# Substitutions in a minibinder against a hydrolase

The target is a hydrolase, or possibly one domain of it: MIRETLTIAVDFDGTIVEDEYPSIGRPIIFAFETIKKLQDEGHRLILWTYRKGRALEEAVKFCNENGIVFYAVNKSFPEEEFDGSYSRKINADVFIDDRNIGGLKSWGEIYQQLIGELTPTKTKTQKKGFFSFLK

The starting minibinder is: MSEEEYRLVKYLYELAMELVKEGKSVKEVYEIIKEEARKRGFSDKKMLLEVLREAFFVSPEARREFLRWESQ

Modelled complex:
């Protein structure tokens, strides 16, 4: 199997910690353990949050204290500058947010799903559509 | 969850990790953490399975062992 790395956009309040904005809530169970595994496996982590200014700096510092170093914060890549010529939606492969339709899965289930998406499933048999798109 | 339950879950996770390191099977680890939880009045089966999943996701081999067990 060839494993690919992902760029993963992760929200903070309600996703990594319980939502106590502007304060930092208690870490959601297994959030940091899982995110650390993703980071250690070579995935790029982007913090994608409504926090700004001091509240944002405190959130980043808190994650750093828990062993997480983001590839970028509210940007698609570290050098990105917003001058009106780029989309405000960041470019990531996966978005993890408690506001996903269906809500936030447990962090263990999130990891399990992400690993399943990295398996060689490029030839999966879909009954519903775009399967022959590439022909 | 309560703060007490949160701390217990973290404790059960640390215990599960040690048992995995000792080479115990998924079933053995599950029965041990279930009994430890029961002693402290905690019986949330869904959370115990999350503890187990997290503990076994330390390597591809351990992960496959958990997934096999879970599918039964």
């Amino acid at each position: 199997m060839i494993r690919e790395t992902l760029t993963i956009a992760v929200d903070f309040d309600g996703t990594i910690v319980e939502d106590e904005y502007p304060s930092i809530g208690r870490p959601i169970i297994f959030a940091f353990e899982t995110i650390k595994k993703l980071q250690d496996e070579g995935h790029r982590l982007i913090l994608w949050t409504y926090r700004k200014g001091r509240a944002l700096e405190e959130a980043v510092k808190f994650c750093n204290e828990n062993g997480i170093v983001f590839y970028a914060v509210n940007k698609s890549f570290p050098e990105e500058e917003f001058d009106g010529s780029y989309s405000r939606k960041i470019n990531a492969d996966v978005f993890i947010d408690d506001r996903n339709i269906g809500g936030l899965k447990s962090w263990g289930e999130i990891y399990q799903q992400l690993i399943g998406e990295l398996t060689p499933t490029k030839t999966k048999t879909q009954k519903k559509g775009f399967f022959s798109f590439l022909k | 969850m309560s703060e007490e339950e949160y701390r217990l879950v973290k404790y059960l996770y640390e215990l599960a990790m040690e048992l995995v390191k000792e080479g115990k099977s998924v079933k053995e680890v599950y029965e041990i953490i279930k009994e430890e939880a029961r002693k402290r009045g905690f019986s949330d089966k869904k959370m115990l399975l999350e503890v187990l999943r997290e503990a076994f996701f330390v390597s591809p081999e351990a992960r496959r062992e958990f997934l096999r067990w879970e599918s039964q």

Every structure and every change in binding described here is predicted by computation, not measured.

1. Y6D in the binder is predicted to weaken binding severely. On helix 1, Y6 lies against the target's R26 and I29 and hydrogen-bonds to the backbone of P27. With aspartate there, the binder cannot be placed reliably on the target, perhaps because a short, charged side chain cannot cover this loop as the ring does. The starting sequence remains the working design.

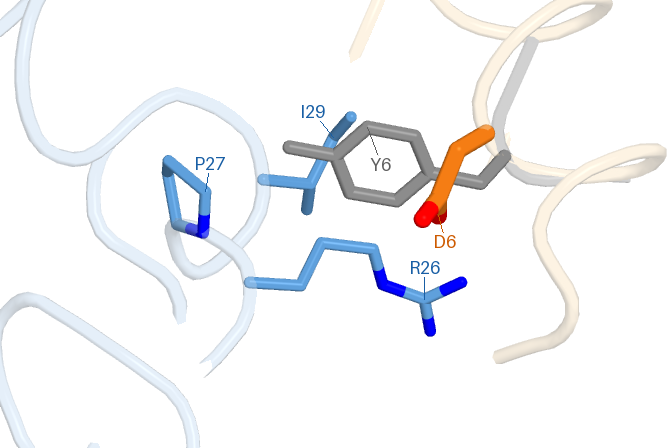
Y6D overlaid on the earlier pose, with the old side chain in gray, the new one in orange and target residues R26, P27 and I29 in blue. Here and below, any dashes link polar atoms that lie close in one sampled model; the text counts only contacts that most of the models share.

2. Next is Y6F, and predicted affinity worsens sharply. Phenylalanine keeps the ring and drops only the hydroxyl, yet no convincing arrangement of the complex emerges. This suggests that the hydrogen bond to the target's P27 backbone helps locate the binder, so Y6 stays.

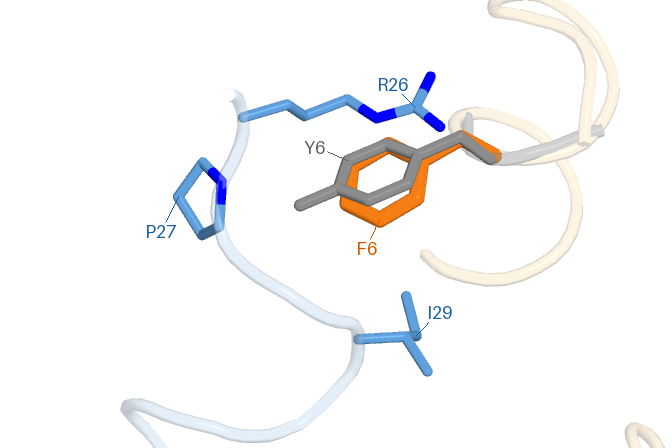
Y6F overlaid on the earlier pose, with target residues R26, P27 and I29.

3. The F57M variant's affinity is expected to rise above that of the working design. On helix 3, F57 rests on the target's Y111 and Q112. Methionine keeps Y111, trades Q112 for K37 and G108, and adds a backbone hydrogen bond with K37, while the binder's E54 loses its salt bridge to that lysine. A flexible side chain may fit better between these target helices than a rigid ring. F57M is carried forward.

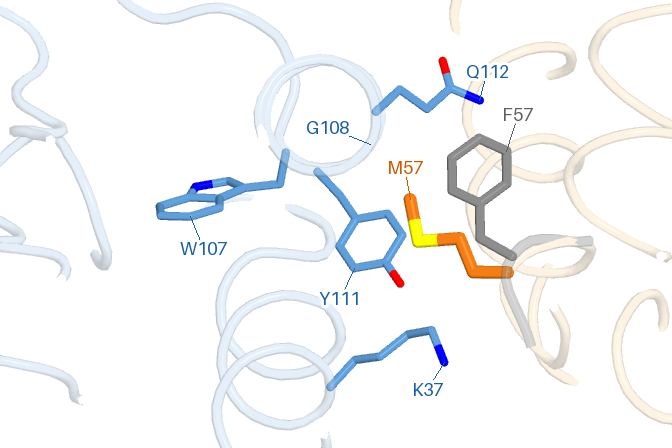
F57M with target residues K37, W107, G108, Y111 and Q112.

4. M1Q comes out far looser than the working design in the prediction. Methionine and glutamine both make a backbone hydrogen bond with the target's R26, so the contacts do not explain the loss. The binder keeps M1.

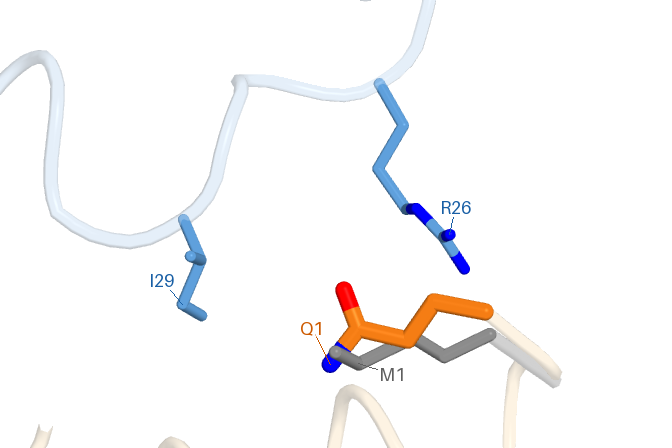
M1Q with target residues R26 and I29.

5. If I had to sum up the prediction for Y6M, it would be much worse. Tyrosine's contacts with the target's R26, P27 and I29 give way to a complex with no dependable geometry. Flexible hydrophobic bulk is apparently not enough here, and the substitution is dropped.

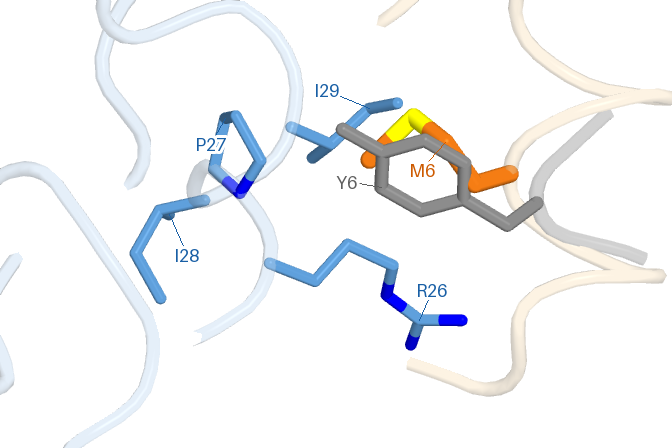
Y6M overlaid on the earlier pose, with target residues R26, P27, I28 and I29.

6. E54D in the binder greatly weakens computed binding. On helix 3, E54 touches the target's F30 and hydrogen-bonds to T34, whereas the aspartate variant has no well-defined placement. A charge held on a shorter side chain may be harder to accommodate beside the F30 ring. The working design is unchanged.

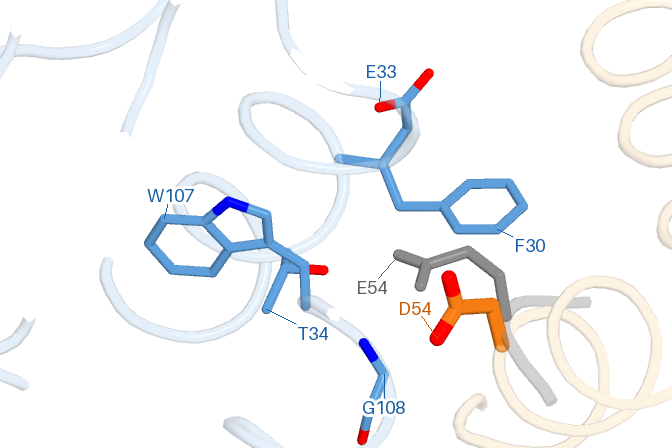
E54D with target residues F30, E33, T34, W107 and G108.

7. With R53M, predicted affinity worsens. The binder's R53, on helix 3, runs along the target's G108, E109 and Q112 and hydrogen-bonds to Q112. Methionine still touches G108 and Q112 but gives up E109 and the hydrogen bond, and the binder's M57 stops packing against the target's K37. Arginine's polar tip seems useful here, and it is retained.

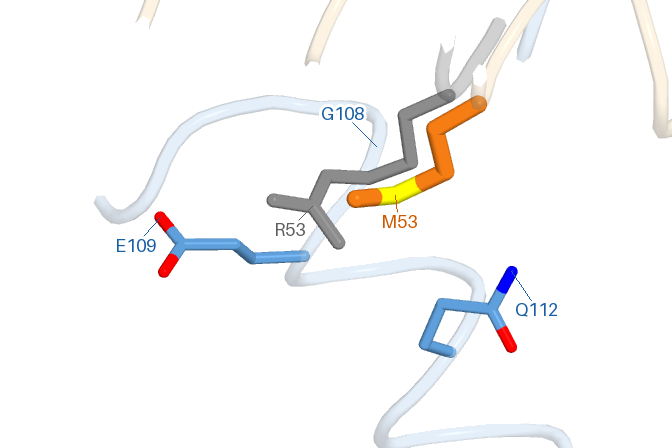
R53M with target residues G108, E109 and Q112.

8. The K10R variant's affinity is expected to sink below that of the working design. On helix 1, K10 both pairs with the target's E33 and leans on I29. Arginine preserves the salt bridge but loses the packing, which suggests that lysine's hydrocarbon stem contributes along with its charge. K10 stays.

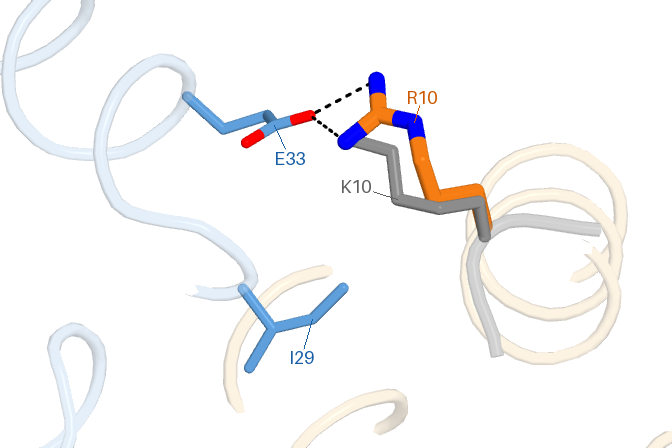
K10R with target residues I29 and E33.

9. E50K is modelled as much looser than the working design. On helix 3, E50 touches and hydrogen-bonds to the target's S106 but sits near the like-charged E109, so reversing the charge might look attractive. Lysine, however, finds no lasting partner, and the binder shifts. Its Y13 moves from the target's E33 to I29, its M17 reaches the target's F30, and its E54 takes up the bond to S106. Meanwhile, its M47 and V51 leave the target's I29 and F30, respectively. Glutamate's contacts appear to outweigh any repulsion, and E50 is kept.

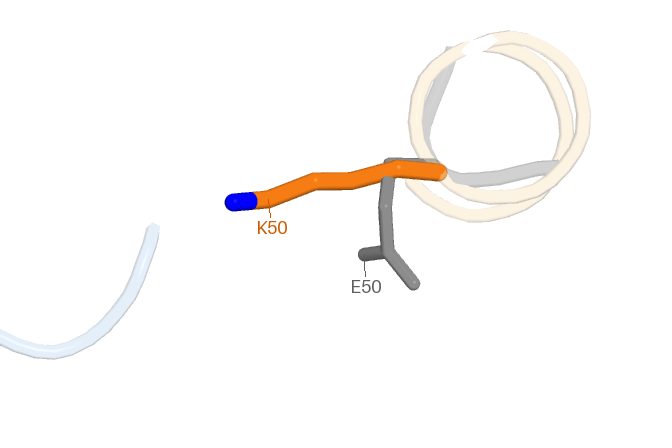
E50K with the old binder overlaid on the new pose and no target residue near enough to draw.

10. In short, the prediction for Y6L is far worse. Leucine has neither the ring that lies on the target's R26 and I29 nor the hydroxyl that reaches P27, and the binder's position becomes uncertain. As with methionine, hydrophobicity alone seems insufficient, so tyrosine remains.

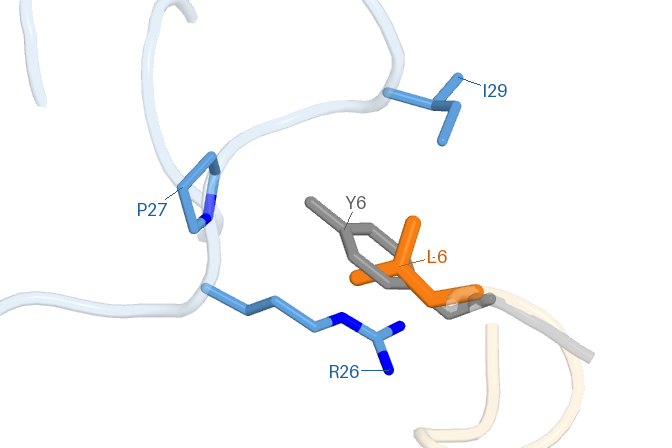
Y6L overlaid on the earlier pose, with target residues R26, P27 and I29.

11. V51I in the binder is predicted to weaken binding. Either side chain meets the target's F30 from helix 3, but with isoleucine the binder's M47 loses contact with the target's I29. I suspect the extra carbon disturbs an already snug fit. V51 is retained.

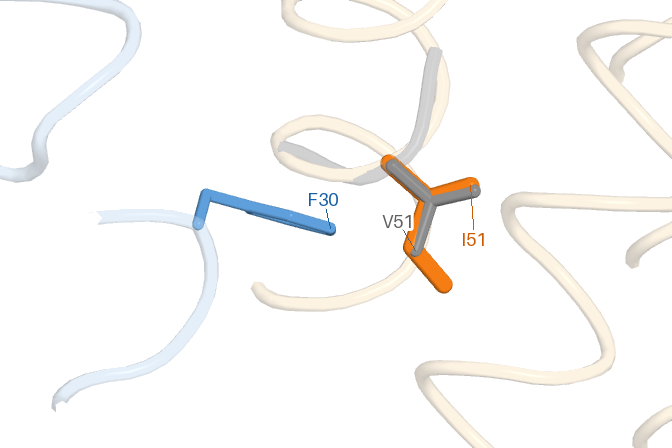
V51I with target residue F30.

12. Next is V51W, and computed affinity falls steeply. Where valine sits against the target's F30, tryptophan leaves the complex without a trustworthy arrangement. Taken with isoleucine, this points to limited room, with a larger penalty for the larger side chain. Valine again stays.

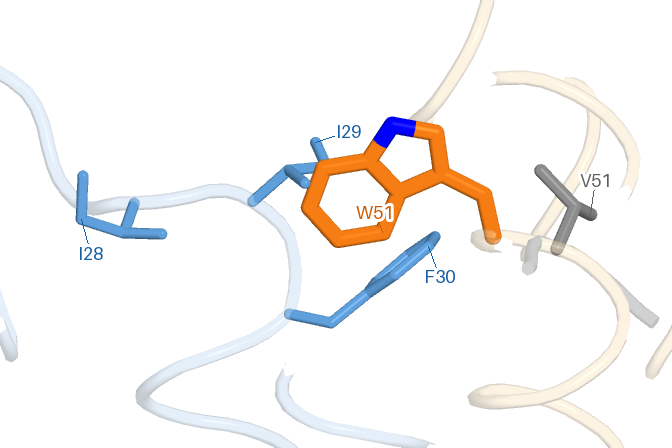
V51W overlaid on the earlier pose, with target residues I28, I29 and F30.

13. The L67Y variant's predicted affinity drops far below that of the working design. On helix 4, L67 rests against the target's Q112. Tyrosine keeps that contact and adds a hydrogen bond to it, but the binder's M47 comes away from the target's I29. The larger ring may alter how the binder sits, although the contacts hardly account for so large a loss. L67 is kept.

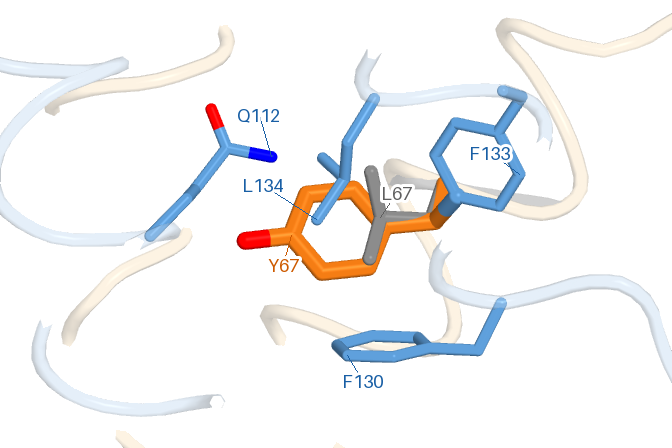
L67Y with the old binder overlaid on the new pose, alongside target residues Q112, F130, F133 and L134.

14. V58W looks looser than the working design in the prediction. On helix 3, V58 only grazes the target's K37. The variant gains a backbone hydrogen bond there, while the binder's neighbouring M57 loses the target's G108. A backbone bond needs no indole ring, so the added bulk may offer little in return. The substitution is set aside.

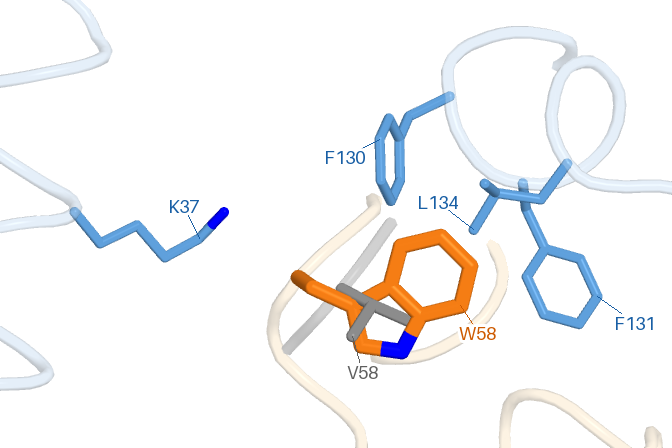
V58W with the old binder overlaid on the new pose, alongside target residues K37, F130, F131 and L134.

15. If I had to sum up E54F, I would call its predicted binding much worse. The ring keeps glutamate's contact with the target's F30 and spreads over E33, T34, W107 and G108, without the hydrogen bond to T34. The binder's E50 gains the target's F30 and a bond to the G108 backbone, moves clear of E109 and stops packing on S106. The binder's Y13 also loses the target's E33. The broader contact may really reflect crowding, and the variant is not kept.

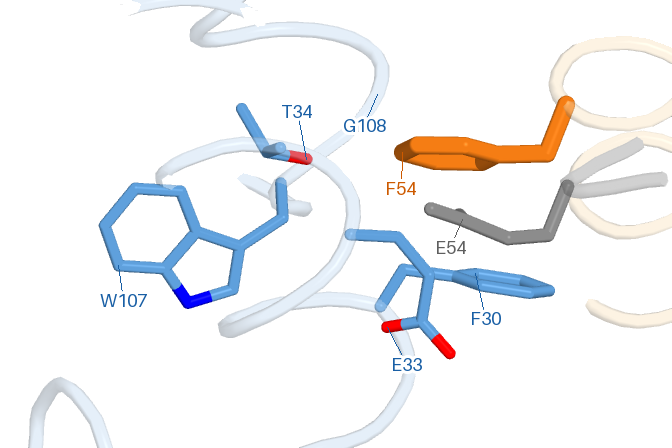
E54F with target residues F30, E33, T34, W107 and G108.

16. Y6W in the binder is expected to weaken binding drastically. Tryptophan offers both a ring and a hydrogen-bond donor, yet the binder finds no reliable seat. Presumably its shape cannot reproduce tyrosine's reach to the target's P27 backbone while lying against R26 and I29. Y6 stays.

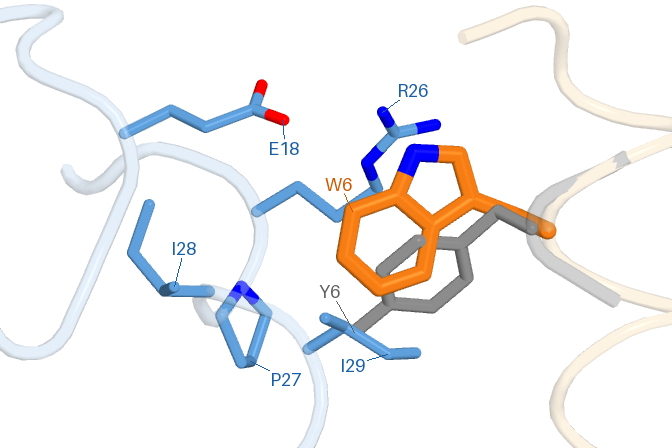
Y6W overlaid on the earlier pose, with target residues E18, R26, P27, I28 and I29.

17. With E54V, predicted affinity improves. Valine keeps the contact with the target's F30 and gives up the hydrogen bond to T34. The binder's E50 now touches F30, bonds to the target backbone at W107 and G108, and escapes E109, although the binder's M57 loses G108. Since aspartate and phenylalanine both fare badly at position 54, I infer that a compact, uncharged side chain suits F30 and lets E50 settle without crowding. E54V is carried forward.

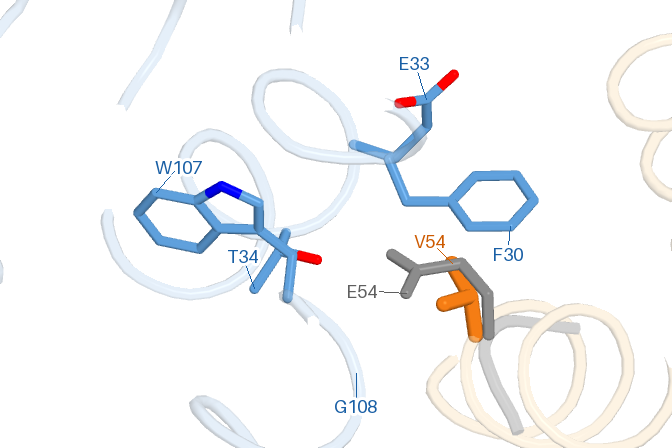
E54V with target residues F30, E33, T34, W107 and G108.

The best design overall combines F57M and E54V, has a confidently modelled interface, and is predicted to bind far better than the start: MSEEEYRLVKYLYELAMELVKEGKSVKEVYEIIKEEARKRGFSDKKMLLEVLRVAFMVSPEARREFLRWESQ

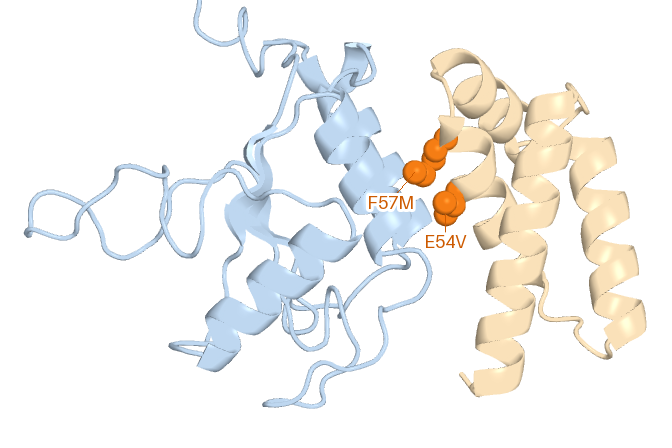
The final complex, with the target in pale blue, the binder in pale orange and the substituted side chains M57 and V54 as orange spheres.

The predictions favor a binder that covers the target's I29 and F30 with closely fitting side chains, here V9, Y13, M47, V51 and V54, and surrounds them with well-placed polar contacts. On helix 1, that means tyrosine at position 6 for the target's P27 backbone and lysine at 10 for I29 and E33, with the binder's M1 and E3 engaging the target's R26. On helix 3, they favor glutamate at 50 for the target's S106 to G108, valines at 51 and 54 for F30, arginine at 53 for Q112, and flexible methionine at 57 between K37 and Y111. From helix 4, the binder's R63 and L67 cover the target's Y111, Q112 and I115.

The predictions argue against replacing the binder's Y6, reversing the charge at 50, using aspartate at 54, or adding bulk at 51, 54, 58 or 67. On this surface, an extra contact often comes with a loss elsewhere, so a substitution is best judged across the whole interface.